The starting design was a 115-residue nanobody set against a STAS/SEC14 domain-containing protein from Chryseobacterium. All structures and binding outcomes described here were computed, and none was measured.

Target sequence: MITILNDAPENVAAFNATGEINREDFDNLVIPHVRNKVEKFDELNYLLYLDTDFTNTDVKSWLKSSLSEINNISHYNRAAIVSNDNEIQKFTDIPGFSNFKFFPKDNVYNALYWCNNGNEPEYKE

Starting nanobody: QLQLVESGGGLVQAGGSMRLSCAASRNVIHAILGWHRQAPGKQRELVAKIISIFIDYADSVKGRFTISRDNTKNTVYLQMNSLKVEDTAVYYCAADSFLDLKLYWGQGTQVTVSS

Predicted complex (target, then binder):
Amino acid sequence: MITILNDAPENVAAFNATGEINREDFDNLVIPHVRNKVEKFDELNYLLYLDTDFTNTDVKSWLKSSLSEINNISHYNRAAIVSNDNEIQKFTDIPGFSNFKFFPKDNVYNALYWCNNGNEPEYKE
Amino acid sequence: QLQLVESGGGLVQAGGSMRLSCAASRNVIHAILGWHRQAPGKQRELVAKIISIFIDYADSVKGRFTISRDNTKNTVYLQMNSLKVEDTAVYYCAADSFLDLKLYWGQGTQVTVSS
């Protein structure tokens, strides 16, 4: 399931992904929200929070295809992938990789800051 | 200009409960909202923070305190249960605004826990 992070910075298309991930969530929620942000801000700042409870998805394959489709709408200005999965943190086979940063889950606040404005203040509990 | 006003503090017995409120003068939906506290002679410390689905607590309050927000009222809350004498402090509301890139503080509200 993919949900929008509505309280995220207004200039960031931010999502939470967990459990069963399906094409309907991507087509009906992710893509329209990304288009809206690009239309409003004339750039794409993207954040994806990957929860650890995936039940039916090859996450790497889905991540590659979904990020490629989004890149067809607009090139990434800043993109953050938030995950504690070591294989995701090493994932380099994505379009526009130089515009991506990988954050552990305890750094999600830094990911939000970076997507918003390009800064990474040290955020501690 | 953003103003934050805390309310709900006062005197409570140990083991009791109290709810703090923080009203913002305008919309704070795109901000990290939080509560900090400062006991006499100690440094101000984070108690809880919230943005979207992400909530963090200081270890000393986990399981006893709950932060929440009501975006329709521009208000953030701190529900404090099972209060201890060491929770005695001035509690400050904070908003770290992504729109302004500024950290805003309220004036604080005193919480006193008596044994």

Residues are numbered sequentially along each chain, without an antibody scheme. The nanobody straddled a target loop running from Leu5 to Glu10 and a helical face bearing Val108, Tyr109, Leu112 and Tyr113. Its CDR2 residues Ile51 to Phe54 bridged the two, as did Phe98 of CDR3. In CDR1, His30 met the loop and Ile32 the helix, while framework residues Arg69 and Asn71 made polar contacts with target Asp7. This design served as the first lead.

The mutant bearing Ile51 to Leu, Phe54 to Tyr and Leu101 to Asp was predicted to underperform the starting design. Ile51 and Phe54 had covered largely hydrophobic surface, including target Leu5, Val108 and Leu112, whereas Leu101 was peripheral. Altered branching or an added hydroxyl may have disturbed that fit, but the mutant could not be placed reliably.

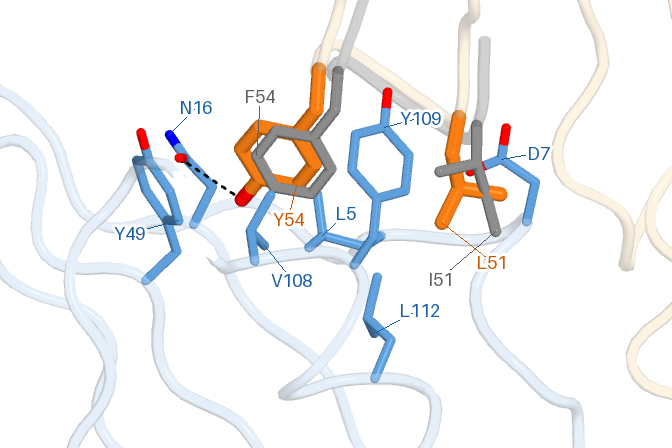
Phe54 to Tyr and Ile51 to Leu, with old side chains in gray, new ones in orange, and target residues including Leu5, Tyr49, Val108 and Tyr109 in blue. Dashes in these pictures mark polar contacts in a single prediction; the text follows the consensus of the predictions, so the two can differ.

With Ala31 to Ser, computed binding came out about equal to that of the current lead. Alanine had only grazed target Asp7, and serine made no lasting contact, suggesting that its hydroxyl found no partner. The swap was not kept.

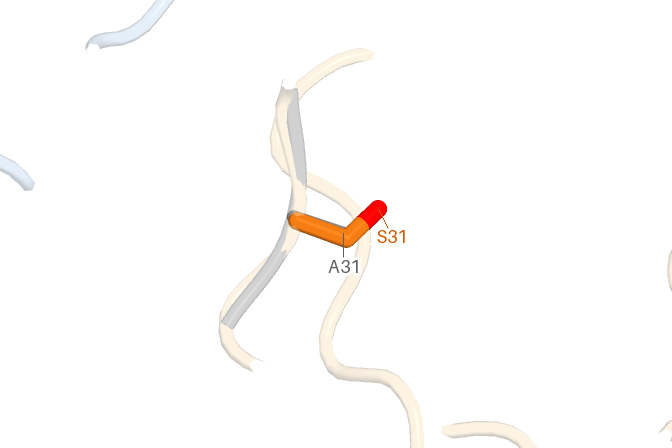
Ala31 to Ser, with no target residue near enough to show.

Versus the current lead, the mutant with Ser52 to Ile, Asp96 to Ser and Phe98 to Leu was predicted to be a far weaker binder. Ser52 had lain against target Leu5 and Asp7, Asp96 had hydrogen-bonded to target Tyr113, and Phe98 had nestled among target Pro9, Leu112, Tyr113 and Asn116. No dependable binding mode emerged, and any of the swaps could have been responsible.

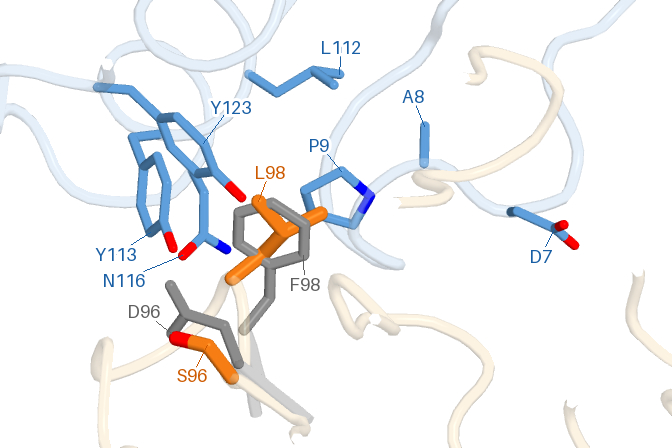
Phe98 to Leu and Asp96 to Ser, overlaid on the earlier design's pose, near target Pro9, Leu112, Tyr113 and Asn116.

After His30 to Asn, the binder showed a loss in predicted affinity. Histidine had hydrogen-bonded to the backbone of target Ala8 and rested on Glu10, but the smaller asparagine only skimmed that loop. Binder Ile32, Ile51 and Phe54 also lost contacts with the helical tyrosines, although Asp96 gained a hydrogen bond to target Tyr109. The histidine therefore seemed to help seat the wider interface.

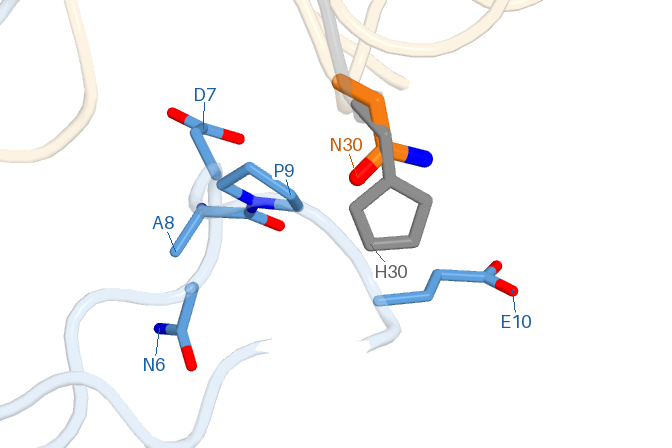
His30 to Asn beside the target loop from Asn6 to Glu10.

When Ile29 to Asn, Lys49 to Leu and Ser52 to Lys were introduced, the computed verdict was severe impairment of binding. The original residues had touched target Asp7, Tyr109 and, for Ser52, Leu5 as well. A long lysine may have been hard to fit in place of serine, but the mutant's position was too uncertain to tell.

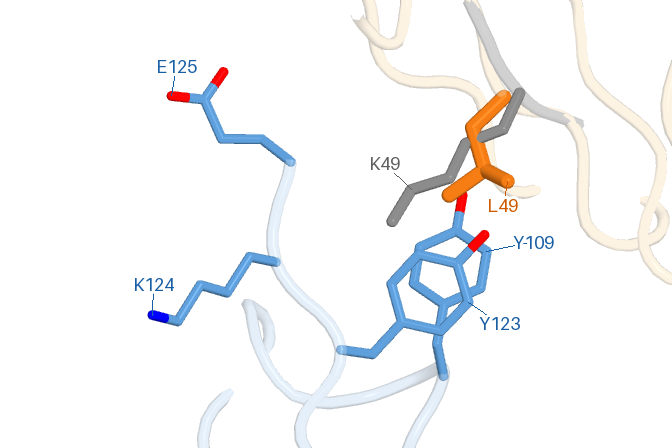
Lys49 to Leu, superimposed on the earlier design's pose, with target Tyr109, Tyr123 and Glu125.

Under Ile29 to Lys, Ser52 to Arg and Asp56 to Met, the modelled interface became much weaker. Two positive charges arrived at positions that had contacted target Asp7, and methionine replaced an aspartate lying against target Tyr109. The complex was poorly defined, so any attraction to Asp7 apparently failed to offset the combined cost.

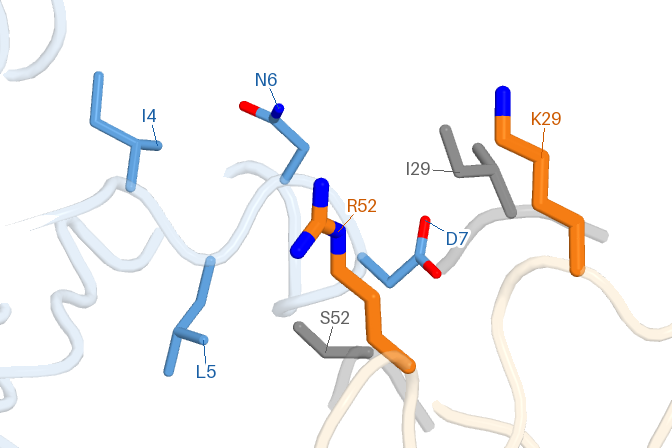
Ser52 to Arg and Ile29 to Lys beside target Leu5, Asn6 and Asp7.

The binder bearing Ile29 to Arg outperformed the starting design in the prediction and became the current lead. Isoleucine had packed against target Asp7, which arginine merely brushed, so a direct salt bridge did not explain the gain. Elsewhere, Ser52 gained a hydrogen bond to the backbone of target Asn6, Asp56 gained one to target Tyr109, and Arg69 settled against Asp7. Ser52 lost its packing on Asp7, and Phe54 its backbone bond to Tyr109. The benefit may have come from this reseating.

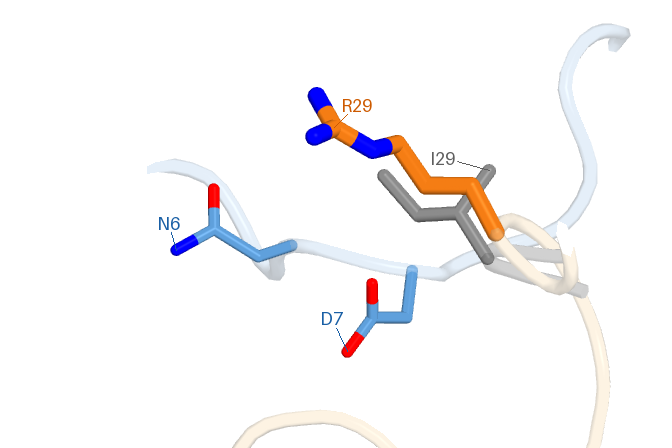
Ile29 to Arg near target Asn6 and Asp7.

With Arg29 to Ile, Ile51 to Leu and Ser97 to Asp, predicted binding came out weaker than for the new lead. Ile29 returned to target Asp7, and the recently gained hydrogen bonds of Ser52 and Asp56 disappeared. Leu51 added a backbone bond to target Tyr109 but no longer reached Leu112, while position 97 stayed out of contact. The reversal, the lost hydrophobic contact or both could account for the decline.

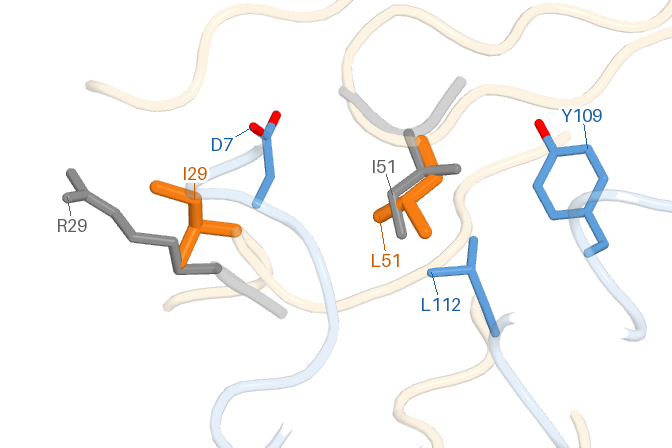
Ile51 to Leu and Arg29 to Ile with target Asp7, Tyr109 and Leu112.

Versus the current lead, the mutant combining Arg29 to Lys, Asp56 to Gly and Phe98 to Ala was expected to bind far more weakly. Glycine removed the side chain that had bonded to target Tyr109, and alanine removed the ring spanning target Pro9, Leu112 and Tyr113. Lost packing was a plausible cause, though no trustworthy structure was available to confirm it.

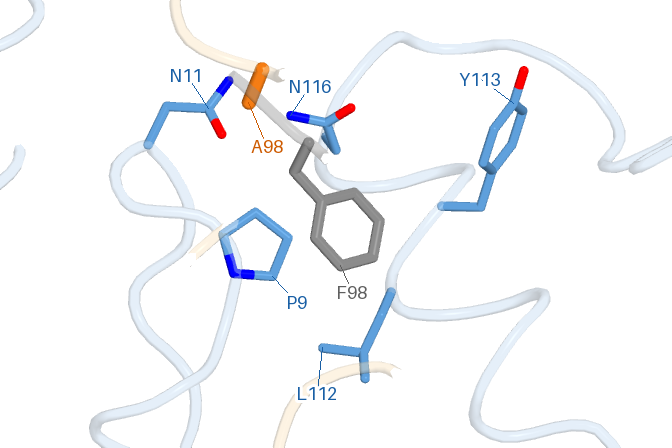
Phe98 to Ala among target Pro9, Leu112, Tyr113 and Asn116.

After Arg29 to Ile, Ile51 to Gly and Ser97 to Asp, the binder showed a large loss in computed affinity and had no well-defined placement. It differed from the earlier Ile29, Leu51, Asp97 mutant only at position 51, yet fell further behind the same lead. This pointed to a need for hydrophobic bulk between target Asp7, Tyr109 and Leu112, although glycine may also have loosened CDR2.

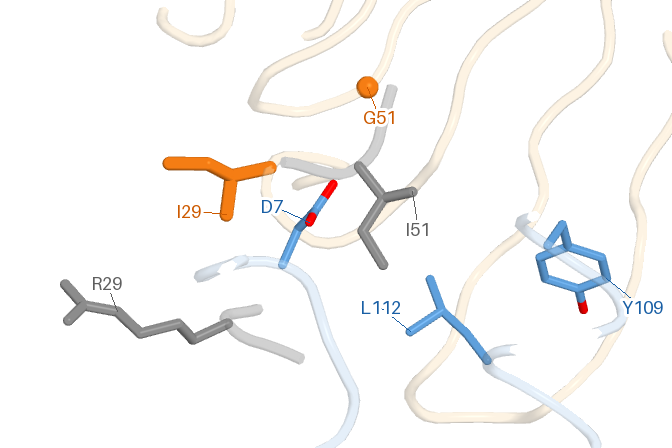
Ile51 to Gly and Arg29 to Ile with target Asp7, Tyr109 and Leu112.

When Ala31 to Ser, Leu99 to Asp and Leu101 to Gly were introduced, the predicted verdict was improved binding, and all three were carried forward. Ser31 grazed target Asp7, Gly101 gave up slight contacts with target Asn116 and Asn117, and Asp99 sat near target Glu10, a normally unfavorable pairing of like charges. Binder His30 traded its bond to target Ala8 for packing on Pro9. These contacts did not readily explain the gain.

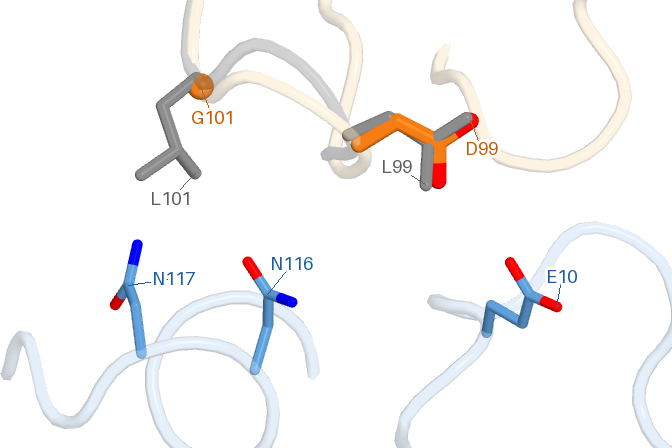
Leu99 to Asp and Leu101 to Gly near target Glu10, Asn116 and Asn117.

Under Lys49 to Phe, Asp56 to Asn and Asp96 to Asn, the modelled interface became far weaker than the current lead's. Lys49 had leaned on target Tyr109, and the aspartates had hydrogen-bonded to Tyr109 and Tyr113, respectively. Amides generally accept hydrogen bonds less strongly than carboxylates, but with the geometry unresolved, the bulky phenylalanine was equally suspect.

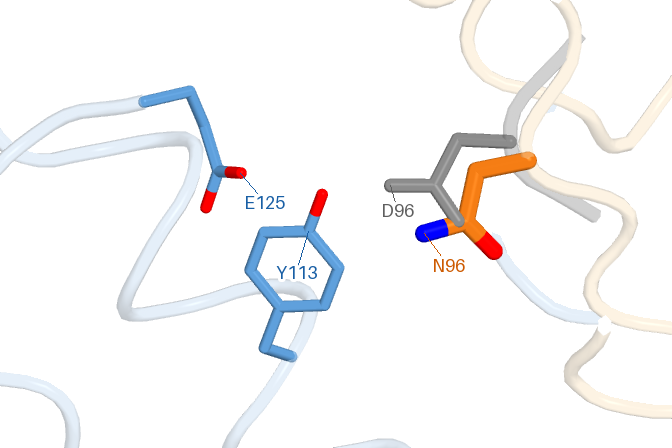
Asp96 to Asn, placed on the earlier design's pose, with target Tyr113 and Glu125.

The binder bearing Lys49 to Gly, Ile51 to Ala and Phe54 to Tyr was predicted to underperform the current lead by a wide margin. Two side chains that had covered target Tyr109 were cut back, and a hydroxyl was added to the ring facing target Leu5, Tyr49 and Val108. No convincing complex resulted, consistent with an eroded hydrophobic center.

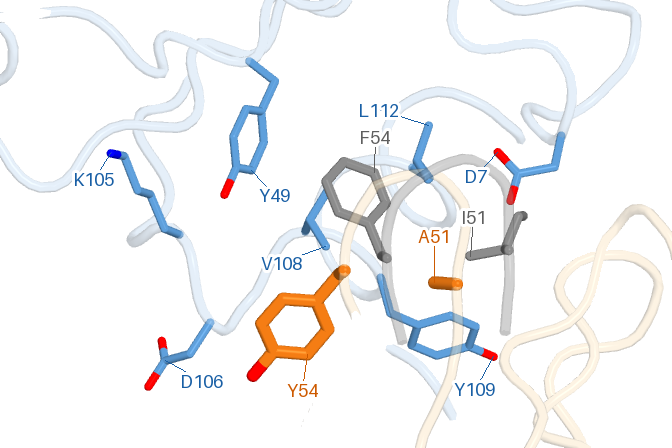
Phe54 to Tyr and Ile51 to Ala near target Tyr49, Val108, Tyr109 and Leu112.

With Ser52 to Arg alone, computed binding came out far weaker, and the nanobody's orientation became uncertain. Serine had fitted against target Leu5 and Asn6, hydrogen-bonding to the Asn6 backbone and, through its own backbone, to Asp7. Arginine was probably too large for so close an approach. Crowding may likewise have contributed in the earlier mutants with isoleucine, lysine or arginine here.

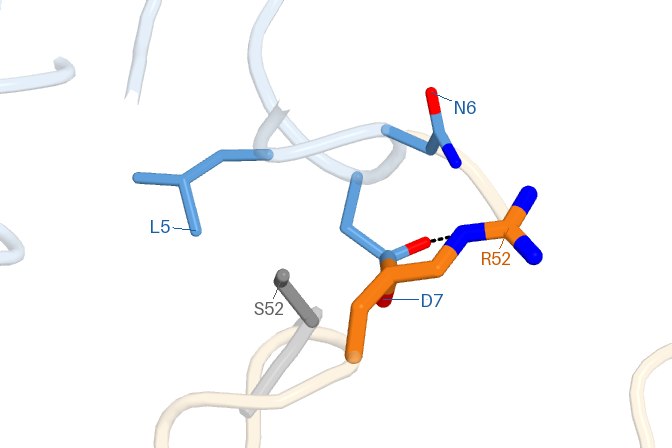
Ser52 to Arg beside target Leu5, Asn6 and Asp7.

Versus the current lead, the mutant with Arg29 to Lys, Ile51 to Thr and Phe54 to Leu was predicted to be much the weaker binder. Position 29 kept its charge, but threonine offered less nonpolar surface to target Tyr109 and Leu112, and leucine lacked the ring that had met target Tyr49 and Val108. The CDR2 swaps seemed the likelier causes, though the mutant could not be positioned with confidence.

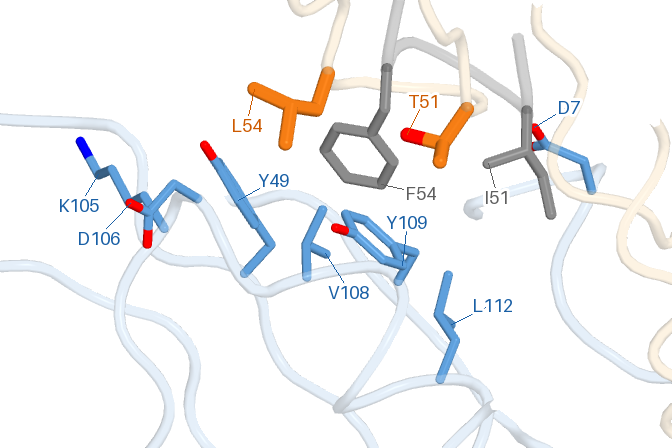
Phe54 to Leu and Ile51 to Thr near target Tyr49, Val108, Tyr109 and Leu112.

After His30 to Lys, Lys49 to Ile and Ser52 to Ile, the binder showed a steep loss in predicted affinity. His30 had rested on target Pro9 and Glu10, Lys49 on target Tyr109, and Ser52 against the target loop. No reliable arrangement was found. The result again fitted a size limit at position 52, without clearing the other swaps.

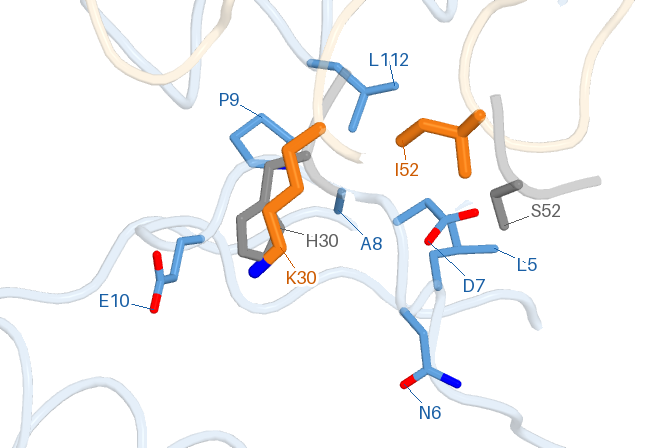
Ser52 to Ile and His30 to Lys along the target loop from Leu5 to Glu10.

When Ser31 to Ala, Asp99 to Leu and Lys102 to Leu were introduced, the computed verdict was a large impairment of binding. None of the new residues held a steady contact. Arg29 gained a salt bridge to target Asp7 and His30 regained its bond to target Ala8, but His30, Ile51 and Ser52 lost packing on target Pro9, Asp7 and Leu5, respectively. Replacing two CDR3 charges with leucines may have acted indirectly, although the contacts left the size of the loss unexplained.

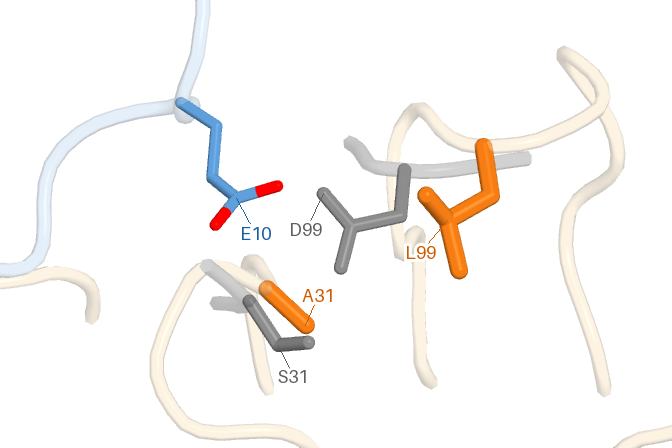
Asp99 to Leu and Ser31 to Ala, shown with target Glu10.

Under Asp56 to Tyr, Gly101 to Asn and Lys102 to Arg, the modelled interface became stronger, and the swaps were kept. Tyr56 only brushed target Tyr109, giving up the aspartate's hydrogen bond, while Phe54 gained packing on that tyrosine. Asn101 lightly touched target Asn116 and Asn117, Arg102 made no stable contact, and Ser52 lost its backbone bond to target Asp7. Better aromatic packing may have helped, but no single swap could be credited.

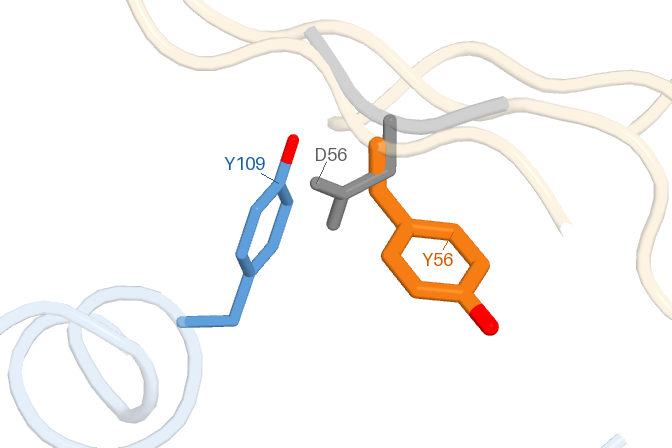
Asp56 to Tyr beside target Tyr109.

This mutant was the best design overall and was predicted to bind far better than the start. It carried Arg29, Ser31, Tyr56, Asp99, Asn101 and Arg102. Its confidently modelled complex also showed His30 hydrogen-bonded to target Glu10, the Phe54 backbone bonded to target Tyr109, and framework His36 and Leu46 against target Glu125.

Final nanobody: QLQLVESGGGLVQAGGSMRLSCAASRNVRHSILGWHRQAPGKQRELVAKIISIFIYYADSVKGRFTISRDNTKNTVYLQMNSLKVEDTAVYYCAADSFDDNRLYWGQGTQVTVSS

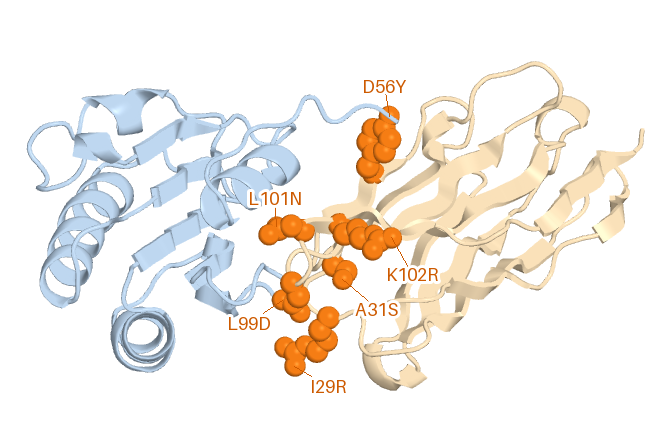
The whole final complex, with the target in pale blue, the binder in pale orange and side chains that differ from the start as orange spheres.

Taken together, the predictions favored a preserved center and a modified rim. The center called for hydrophobic bulk at binder position 51 and a small hydrogen-bonding serine at 52, with histidine at 30 against the target loop. They also favored keeping Phe54 and Phe98 across the loop and helix, Lys49 on target Tyr109 and Asp96 on target Tyr113, although these were changed only in combination. Binder Ile32 and Ile53 supplied further packing, and Arg69 and Asn71 held target Asp7, but none of these was varied.

At the rim, the predictions favored arginine at 29 and, as parts of combined swaps, tyrosine at 56 and polar or charged residues at 99, 101 and 102. They argued against enlarging Ser52, trimming the central hydrophobic side chains, placing leucines on the outer part of CDR3, or adding a positive charge merely because target Asp7 lay nearby.